User: The target is the Abortive infection protein-like C-terminal domain-containing protein from the Terrabacteria group, possibly just one domain of it: MANLSYREKLLFEGLFGMDSGYVLDFSNSTFARFIAETINLDIYDGDGYQEYCSKANKLRQIWSKEPNAVVGKLMDELLNYYEDYHNRMAEPLSEQQIKTINELRTVTKKLMGTDITINLPHKSEETLQTLMEDINDSLSRNKPTLVLDRLHTFATKLLRQACIDNDINVLDGKGNYLPLHSLAGMLKKKYEKDQIFESSFTLRALQNSISLFDSYNDIRNTKSYAHDNEILNSVEADFVVRAMANVITFIDKIETNRKKVDSQKQSEADNVPIELPF

The starting design is a 94-residue minibinder: SVEQLIEIMQQQSRDFPQYMRESARQIADLIEEYRRLRAQFANEDLPEEERARIRRKMAHVAQVIRDNLQDDRDMAAQFRANMALLAALIQALS

Predicted complex (target, then binder):
Amino acid sequence: MANLSYREKLLFEGLFGMDSGYVLDFSNSTFARFIAETINLDIYDGDGYQEYCSKANKLRQIWSKEPNAVVGKLMDELLNYYEDYHNRMAEPLSEQQIKTINELRTVTKKLMGTDITINLPHKSEETLQTLMEDINDSLSRNKPTLVLDRLHTFATKLLRQACIDNDINVLDGKGNYLPLHSLAGMLKKKYEKDQIFESSFTLRALQNSISLFDSYNDIRNTKSYAHDNEILNSVEADFVVRAMANVITFIDKIETNRKKVDSQKQSEADNVPIELPF
Amino acid sequence: SVEQLIEIMQQQSRDFPQYMRESARQIADLIEEYRRLRAQFANEDLPEEERARIRRKMAHVAQVIRDNLQDDRDMAAQFRANMALLAALIQALS
């Protein structure tokens, strides 16, 4: 789901004439071609899009189903199309239309620039990179059980910190730290509530990866991994390690982006001219 | 499941007539726009630049009408095919 406010949607709706069910002057076929060429999306194949609806309703579904970068790109190109249309028709844009377009260009740039990005200069990011290097090295040396123990410890620390940063209580009713599977479950619920996930696939992938890690944790606990170096072959260990690294990387990306957005909001709020020391 | 296929058939049977009604309204609006442009074009006192602009816009609106009529034919054909497919699947699973 793209992060478009109600007001931003109304501005796009008004500019493109979407109250009539149209989007500009497109037919179904020219609309489909424009979208496919712009963002490589087929909205007429029946995959999650209402089959029989107006072009305006198709575009509203794109806003609700597709990620920020995809929606931002499409809407930016639609603004280009709008300007080109007025050129072709020799109809100059009004002052109000220009102001609206400029405001909406700010919106499309924000959408395209809000992709989740891992910030490289953080200590936690450096630690993750070091862990991934050690994982690859240990797997190449056929020592998968050492990597799995370190991965469990790192994942627990990462998820606990992610919960703390999201104002989630990391203690049980007796004052003990919650176990990894509970931390993951609570964080997933927080992300679901905050609509962090752009699609149901992403939520399902996260749930499945947590379940895989819980199943692995149960095997480790019952077989005492520290005492049995041969319970997984290199293929099985590689699979488990990569699945968990994907979960860790995904959560780290989300948390890094959340902190980046919070810092930008604080900087914008503090954007007051700096007085010279004189 | 058969229940899911029946639900899909019901949903499409609600959606398609609504699409057709909305399309008819849109085409009617385009026809009114064409008529307004034609009335403006009939004014012999227009500067030639404005007359050429109106002619260009009339041609464009006419093409949009033609495209939307083709869209309606295409959607009707797709609806007929989908209903036949859904009916066949329901029969096969019953």
């Amino acid at each position: 789901m793209a992060n478009l406010s109600y007001r931003e949607k109304l501005l796009f709706e008004g500019l493109f004439g979407m109250d009539s069910g149209y989007v500009l002057d497109f037919s179904n076929s020219t609309f489909a071609r424009f979208i496919a060429e712009t963002i490589n999306l087929d909205i007429y194949d029946g995959d999650g899009y209402q089959e029989y609806c107006s072009k305006a309703n198709k575009l509203r579904q794109i806003w609700s189903k597709e990620p920020n970068a995809v929606v931002g790109k499409l809407m930016d190109e639609l603004l280009n199309y709008y300007e080109d249309y007025h050129n072709r028709m020799a109809e100059p844009l009004s002052e109000q239309q220009i102001k609206t377009i400029n405001e909406l260009r700010t919106v499309t740039k924000k959408l395209m620039g809000t992709d989740i990005t891992i910030n490289l200069p953080h200590k936690s990011e450096e630690t993750l990179q070091t862990l991934m290097e050690d994982i690859n090295d240990s797997l190449s040396r056929n020592k998968p059980t050492l990597v799995l123990d370190r991965l469990h410890t790192f994942a627990t620390k990462l998820l606990r910190q992610a919960c703390i940063d999201n104002d989630i209580n990391v203690l049980d009713g007796k004052g003990n730290y919650l176990p990894l599977h509970s931390l993951a479950g609570m964080l997933k619920k927080k992300y679901e509530k905050d609509q962090i996930f752009e699609s149901s696939f992403t939520l399902r992938a996260l749930q499945n990866s947590i379940s895989l890690f819980d199943s692995y944790n149960d095997i480790r606990n019952t077989k005492s991994y520290a005492h049995d170096n041969e319970i997984l072959n290199s293929v099985e260990a590689d699979f488990v390690v990569r699945a968990m690294a994907n979960v860790i990387t995904f959560i780290d990306k989300i948390e890094t982006n959340r902190k980046k957005v919070d810092s930008q909001k604080q900087s914008e709020a503090d954007n007051v001219p700096i007085e010279l020391p004189f | 499941s058969v229940e899911q296929l029946i639900e899909i058939m019901q949903q499409q049977s609600r959606d398609f007539p609504q699409y057709m009604r909305e399309s008819a309204r849109q085409i009617a609006d385009l026809i009114e726009e064409y008529r307004r442009l034609r009335a403006q074009f009939a004014n012999e006192d227009l500067p030639e630049e404005e007359r050429a602009r109106i002619r260009r816009k009339m041609a464009h609106v006419a093409q949009v009408i033609r495209d939307n009529l083709q869209d309606d034919r295409d959607m009707a054909a797709q609806f007929r095919a989908n209903m036949a497919l859904l009916a066949a699947l329901i029969q096969a699973l019953s």

Where do they meet?

Advisor: Structures and outcomes here are all computed, with no assay behind them. Two binder helices lie across target loops and neighbouring helices. Binder Gln12, Phe16 and Tyr19 on helix 1, and Met75 and Phe79 on helix 2, surround target Tyr52. Helix 1 also reaches target Tyr22 and Gln50, while helix 2 meets target Asp25, Asn28 and the stretch from Tyr85 to Glu91.

User: Should the binder substitution p.Gln12Trp go into the affinity-maturation round?

Advisor: Yes; it is predicted to boost binding. Gln12 rests against target Tyr52, whereas tryptophan covers both Tyr52 and Glu51. Its broad ring probably buries more of this loop. This candidate becomes the reference, the design on which substitutions are made and against which they are judged.

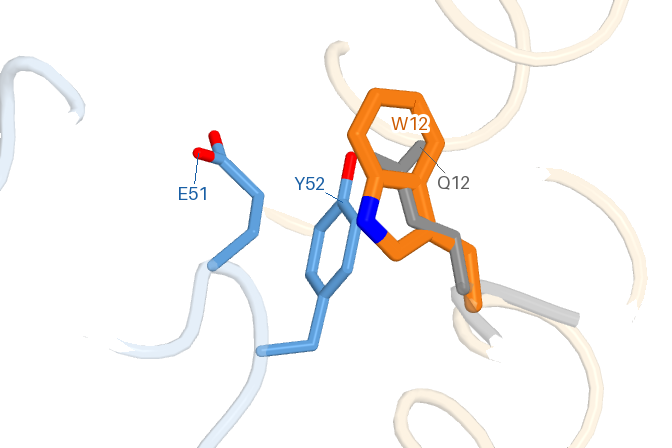
Binder p.Gln12Trp is shown with target Glu51 and Tyr52, the old side chain in gray, the new in orange and target residues in blue. In every panel, a dashed line is a polar contact in that particular model; the description keeps to bonds found in a majority of the models.

User: Is p.Tyr19Phe + p.Asp71Ile + p.Met75Gln + p.Phe79Trp a favourable change?

Advisor: No, the prediction is strongly unfavourable. In the reference, binder Tyr19 and Asp71 hydrogen-bond to target Asn28, while Met75 and Phe79 lie against target Tyr52. The candidate cannot be placed with confidence, so its contacts are unknown. Removing polar groups and reshaping the pocket around Tyr52 could both hurt, but no single substitution can be blamed.

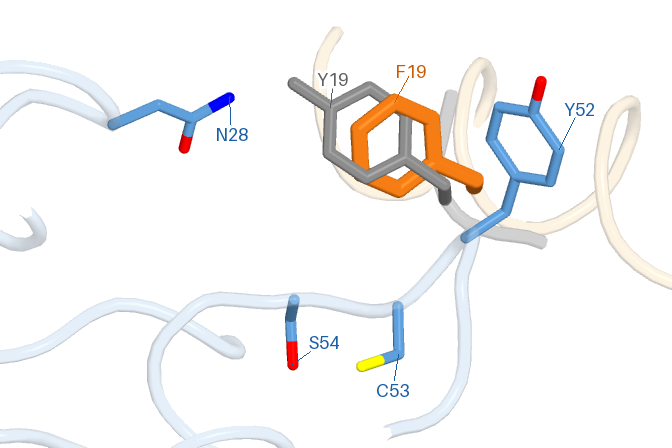
Binder p.Tyr19Phe is laid onto the earlier design's pose, beside target Asn28, Tyr52, Cys53 and Ser54.

User: Good or bad for binding: p.Asp15Leu + p.Phe16Leu + p.Arg53Gln + p.His60Tyr?

Advisor: Very bad, as modelled. On helix 1, Leu15 touches target Gln50 without aspartate's hydrogen bond, and Leu16 only grazes target Tyr52. On helix 2, Gln53 gives up the salt bridge to target Glu91, though Tyr60 keeps histidine's partners, target Asp25, Tyr85 and Met89. Binder Gln78 also loses its bond to target Glu51. These losses may add up, but their shares cannot be separated.

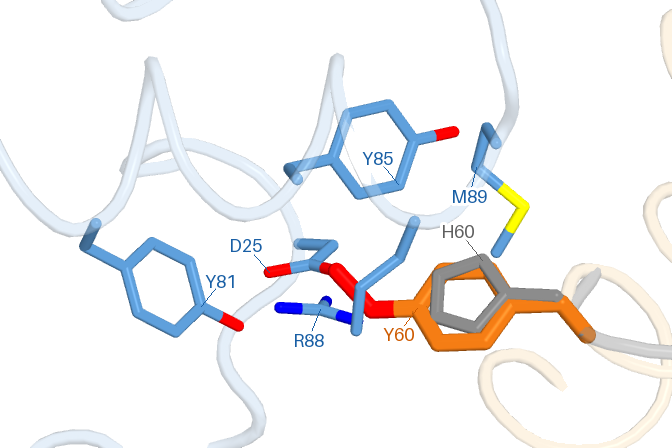
Binder p.His60Tyr appears with target Asp25, Tyr81, Tyr85, Arg88 and Met89, the old binder laid onto the new pose.

User: Estimate whether p.Tyr19Ala improves, impairs or maintains binding.

Advisor: It likely improves binding, by the prediction. Binder Tyr19 hydrogen-bonds to target Asn28 and touches Cys53; alanine drops that bond and sits against target Tyr52 and Cys53. Further along helix 1, Glu22 now meets target Ser54, and Gln26 bonds to target Lys55 and the Phe26 backbone, although binder Asp71 loses packing against target Ser27. A smaller side chain may let the helix settle better. The reference now carries Trp12 and Ala19.

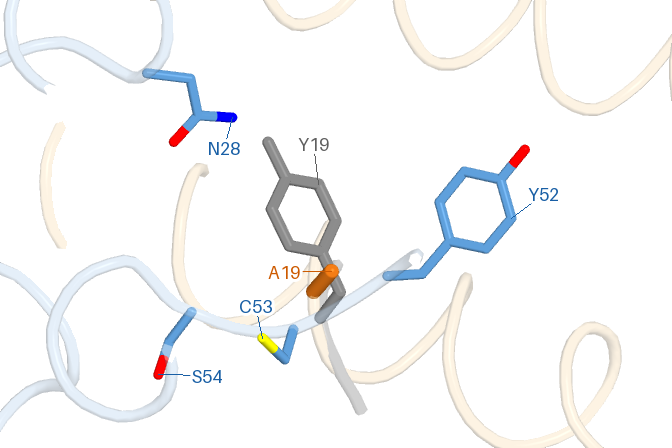
Binder p.Tyr19Ala is shown with target Asn28, Tyr52, Cys53 and Ser54.

User: Should p.Lys57Arg go into the maturation round?

Advisor: No; it is expected to undermine binding. Either residue on helix 2 lies against target Met89 and forms a salt bridge with Glu91. Far away, binder Asp15 loses packing against target Gln50. Charge and local partners are preserved, so the contacts do not clearly explain the decline.

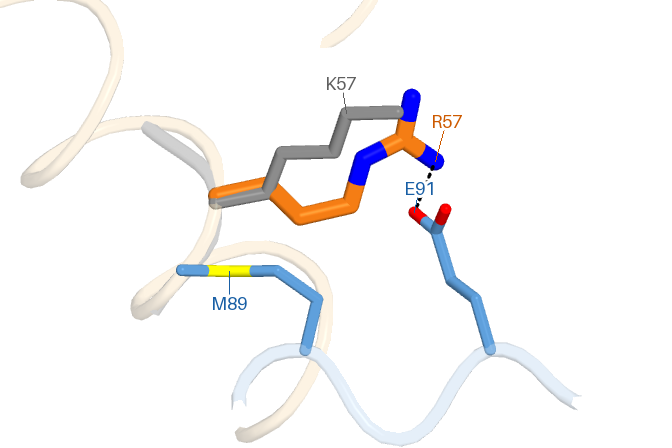
Binder p.Lys57Arg appears with target Met89 and Glu91, the old binder superimposed on the new pose.

User: Could you say whether p.Trp12Lys is favourable?

Advisor: No, it is predicted to be unfavourable. Lysine still touches target Tyr52 and makes a salt bridge with Glu51, and binder Glu22 gains a bond to the target Ser54 backbone. However, packing is lost between binder Asp15 and target Gln50, and between binder Ala19 and target Cys53. A charge pair, which competes with water, apparently cannot replace the large ring.

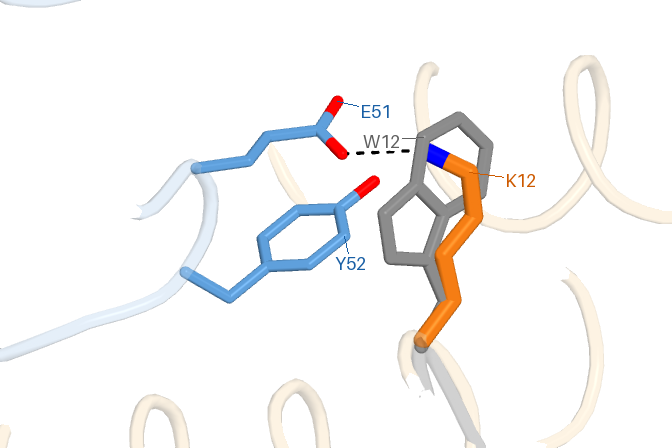
Binder p.Trp12Lys appears with target Glu51 and Tyr52, the old binder laid onto the new pose.

User: Is p.Ala19Gly good or bad for binding?

Advisor: Bad, in the prediction. Alanine's methyl group nestles against target Tyr52 and Cys53, whereas glycine makes no lasting contact, and binder Gln78 loses its bond to target Glu51. Glycine also tends to destabilise helices. Since alanine beats both tyrosine and glycine, this spot seems to suit a small side chain that still fills the space.

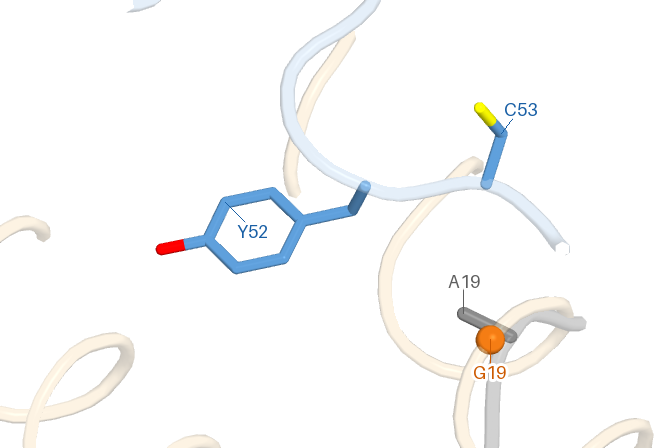
Binder p.Ala19Gly is shown with target Tyr52 and Cys53.

User: Does p.Val64Lys improve, impair or maintain binding?

Advisor: It is expected to impair binding severely. Val64, on helix 2, only brushes target Asp25; lysine reaches both Asp25 and Tyr22, and the binder shifts. New contacts appear, including binder Asp67 with target Ser27, but binder Ala19, Glu22 and Gln26 lose interactions with target Cys53, Ser54 and Phe26, respectively. Accommodating the long, charged side chain may unseat helix 1.

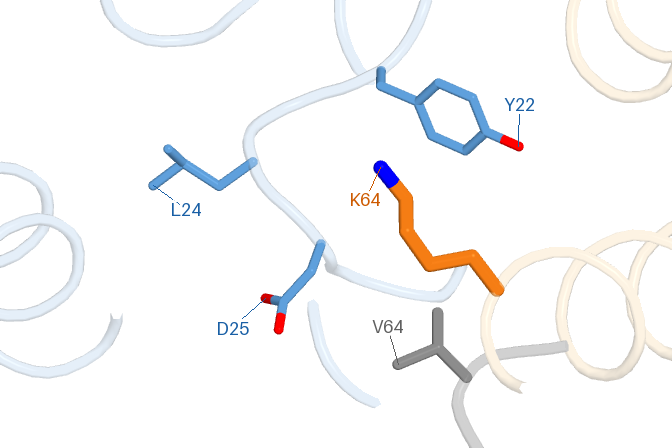
Binder p.Val64Lys is shown with target Tyr22, Leu24 and Asp25.

User: Should p.Arg25Gln + p.Arg56Ser + p.His60Ile + p.Asn68Val be taken forward?

Advisor: No; predicted binding falls sharply. Binder Ile60 keeps target Met89 but lacks histidine's hydrogen bond to Asp25 and its contact with Tyr85. Binder position 25 still skims target Ser20, position 68 still meets target Ser27, and Ser56 loses arginine's faint touch on target Arg88 and Met89. The binder moves, and its Lys57 loses the salt bridge to target Glu91. Losing His60 is a plausible cause, though it is not isolated.

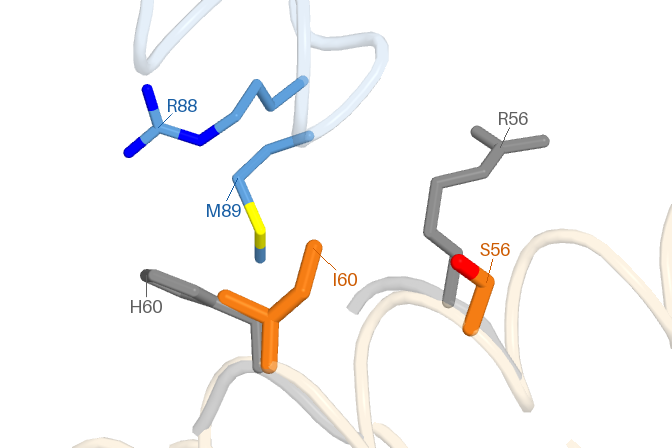
Binder p.His60Ile + p.Arg56Ser appears with target Arg88 and Met89, the old binder laid onto the new pose.

User: Is p.Asp15Thr a favourable change?

Advisor: No, it is modelled as highly unfavourable. Both residues lie against target Gln50 and Tyr52, but threonine trades the hydrogen bond to Gln50 for one to the target Glu51 backbone. Binder Gln78 also loses its bond to Glu51. Aspartate's carboxylate may suit Gln50 particularly well, and threonine, branched near the backbone, may sit less comfortably in helix 1.

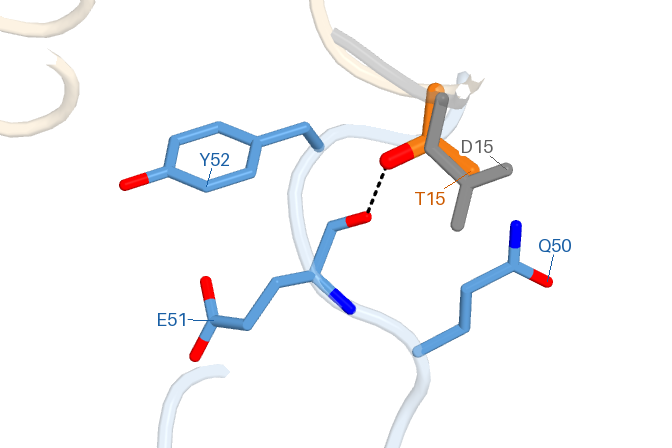
Binder p.Asp15Thr appears with target Gln50, Glu51 and Tyr52, the old binder superimposed on the new pose.

User: Good or bad for binding: p.Trp12Tyr?

Advisor: Bad, as computed. Tyrosine touches target Glu51 and Tyr52, as tryptophan does, yet binder Gln26 loses its bond to the target Phe26 backbone, and binder Asp29 its bond to target Tyr22. Being aromatic seems insufficient here; tryptophan's larger surface may matter.

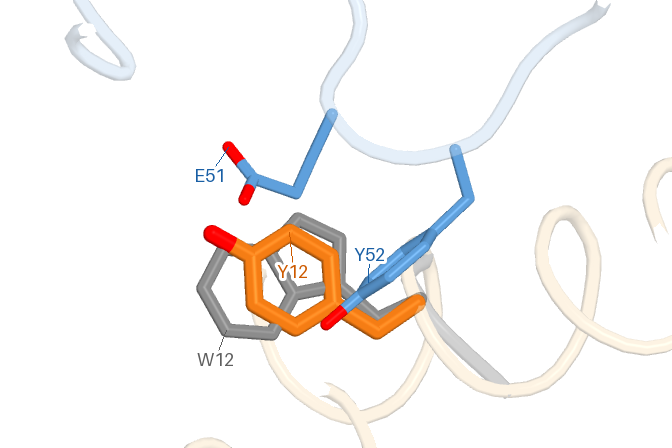
Binder p.Trp12Tyr appears with target Glu51 and Tyr52, the old binder laid onto the new pose.

User: Estimate the effect of p.Phe16Ile + p.Arg53Met + p.Arg56Thr + p.Gln78Val.

Advisor: It is predicted to impair binding greatly. Binder Ile16 still meets target Tyr52, and Thr56 remains marginal. Binder Met53 keeps target Met89 and Ala90 but cannot form the salt bridge to Glu91, while Val78 swaps a hydrogen bond with target Glu51 for contact with Tyr52. Binder Trp12 and Asp71 lose interactions too. Nonpolar contact seems a poor exchange for these polar pairings, although the individual effects are unresolved.

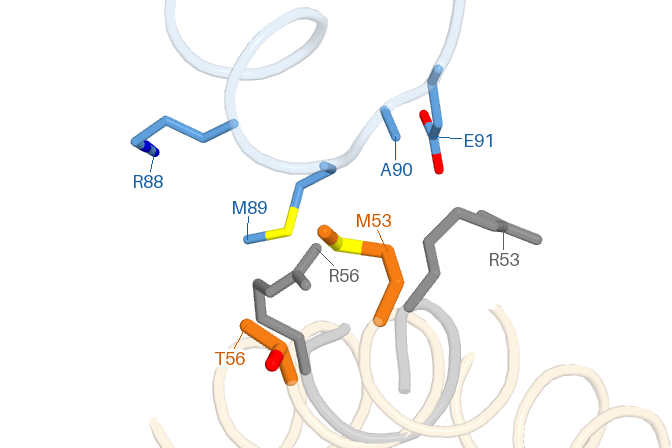
Binder p.Arg53Met + p.Arg56Thr is shown with target Arg88, Met89, Ala90 and Glu91.

User: Does p.Asp29Asn belong in the maturation round?

Advisor: No; it is expected to weaken binding. Asp29, on helix 1, hydrogen-bonds to target Tyr22, whereas asparagine merely skims target Ser20. Helix 2 gains some contacts, but binder Gln26 loses its bonds to target Phe26 and Lys55. The charged carboxylate is probably the better partner for the tyrosine hydroxyl and may help hold this part of the helix in place.

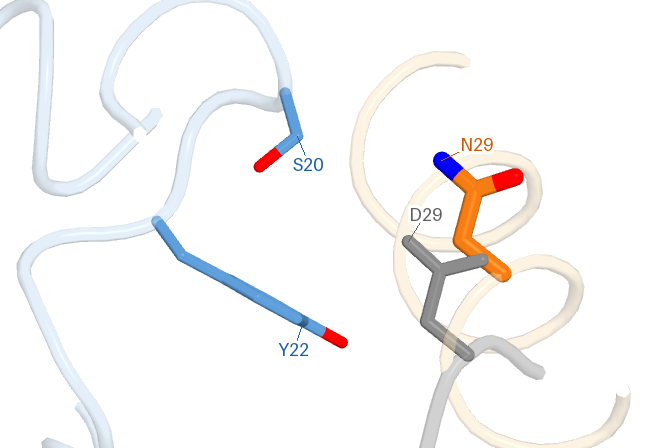
Binder p.Asp29Asn is shown with target Ser20 and Tyr22.

User: Is p.Trp12Gln, restoring the starting residue, favourable?

Advisor: No, the prediction is unfavourable. Glutamine keeps target Tyr52 but loses Glu51, and added packing between binder Asp29 and target Tyr22 does not compensate. Tryptophan's advantage therefore holds with Ala19 present, consistent with its broad ring covering the loop better.

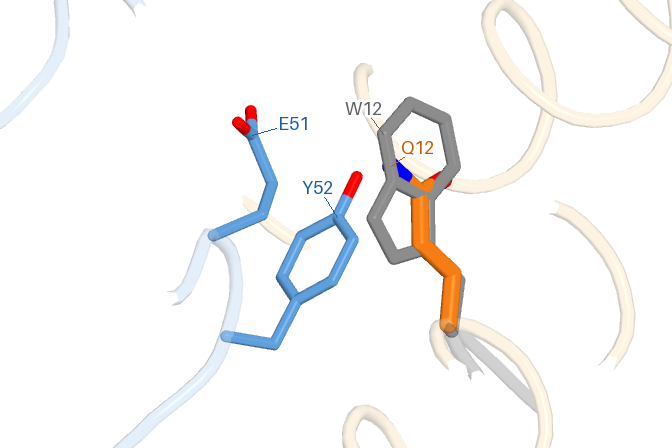
Binder p.Trp12Gln is shown with target Glu51 and Tyr52.

User: Is p.Gln26Tyr good or bad?

Advisor: Bad for predicted binding. Both residues lean on target Tyr22, but tyrosine lacks glutamine's hydrogen bonds to target Lys55 and the Phe26 backbone. Binder Asp29 also loses its bond to Tyr22. A slim amide that both donates and accepts hydrogen bonds seems to fit here better than a bulky ring.

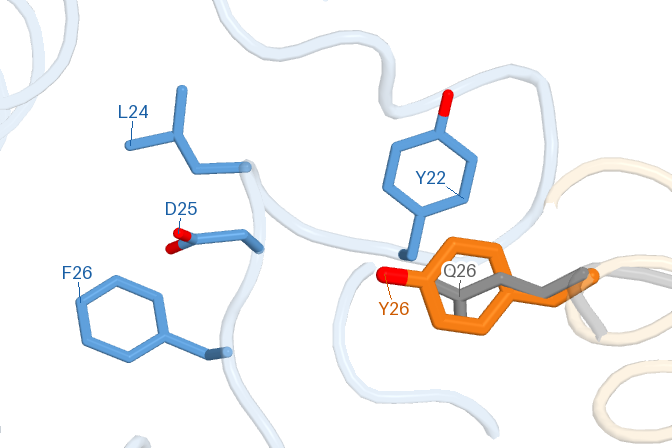
Binder p.Gln26Tyr appears with target Tyr22, Leu24, Asp25 and Phe26, the old binder laid onto the new pose.

User: Estimate whether p.Glu22Val + p.Leu30Asn + p.Glu33Leu + p.Asn82Lys improves, impairs or maintains binding.

Advisor: It likely improves binding, as modelled. Binder Val22 gives up glutamate's hydrogen bond to target Ser54 but fits against Gly21, Tyr22 and Ser54. On helix 2, Lys82 exchanges a hydrogen bond to target Tyr52 for a salt bridge with Glu51. Binder positions 30 and 33 have no persistent target contact before or after. The backbones of binder Arg25 and Gln26 gain bonds to target Tyr22, while binder Gln78 loses its bond to Glu51 and Asp15 its packing against target Gln50. Valine's fit and the new charge pair may both help, but neither is tested alone. All these substitutions enter the reference.

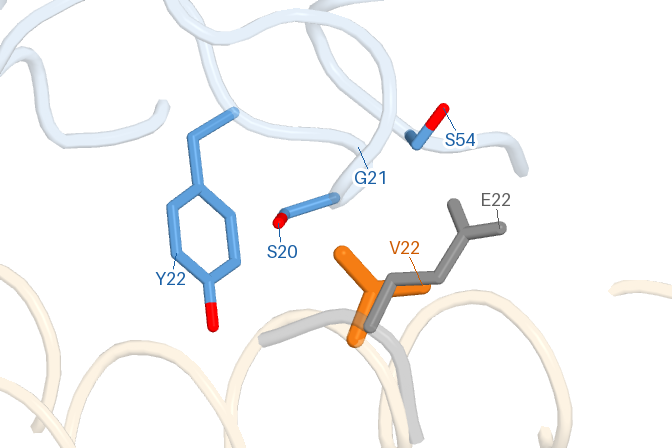
Binder p.Glu22Val is shown with target Ser20, Gly21, Tyr22 and Ser54.

User: Which design is best overall?

Advisor: The one carrying p.Gln12Trp + p.Tyr19Ala + p.Glu22Val + p.Leu30Asn + p.Glu33Leu + p.Asn82Lys. It is predicted to bind far better than the start, with a confidently modelled interface.

Its sequence is: SVEQLIEIMQQWSRDFPQAMRVSARQIADNIELYRRLRAQFANEDLPEEERARIRRKMAHVAQVIRDNLQDDRDMAAQFRAKMALLAALIQALS

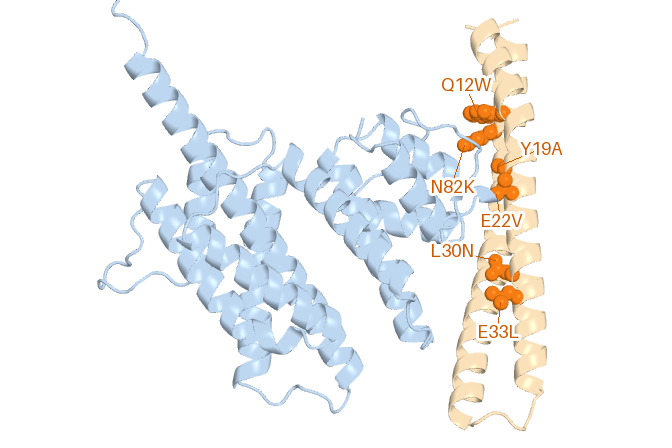
The whole final complex is shown with the target in pale blue, the binder in pale orange and side chains that differ from the start as orange spheres.

User: What does this target want from a binder?

Advisor: The predictions favour a hydrophobic cradle for target Tyr52, built from a large Trp12, a small Ala19, and Phe16, Met75 and Phe79. At its rim, binder Asp15 hydrogen-bonds to target Gln50. Around target Tyr22, they favour the binder's Gln26 amide and Asp29 carboxylate. Binder Val22 and Lys82 are supported only as part of a group.

On helix 2, the favoured design keeps positive Arg53 and Lys57 beside target Glu91, His60 bonded to target Asp25, and Asp71 bonded to target Ser27 through Ser29, although of these only Lys57 is tested alone.

The predictions argue against glycine or tyrosine at binder position 19, lysine at 64, smaller replacements for Trp12, and combinations that strip away several polar pairings. Even conservative swaps, such as arginine at 57 or asparagine at 29, lower the expected binding.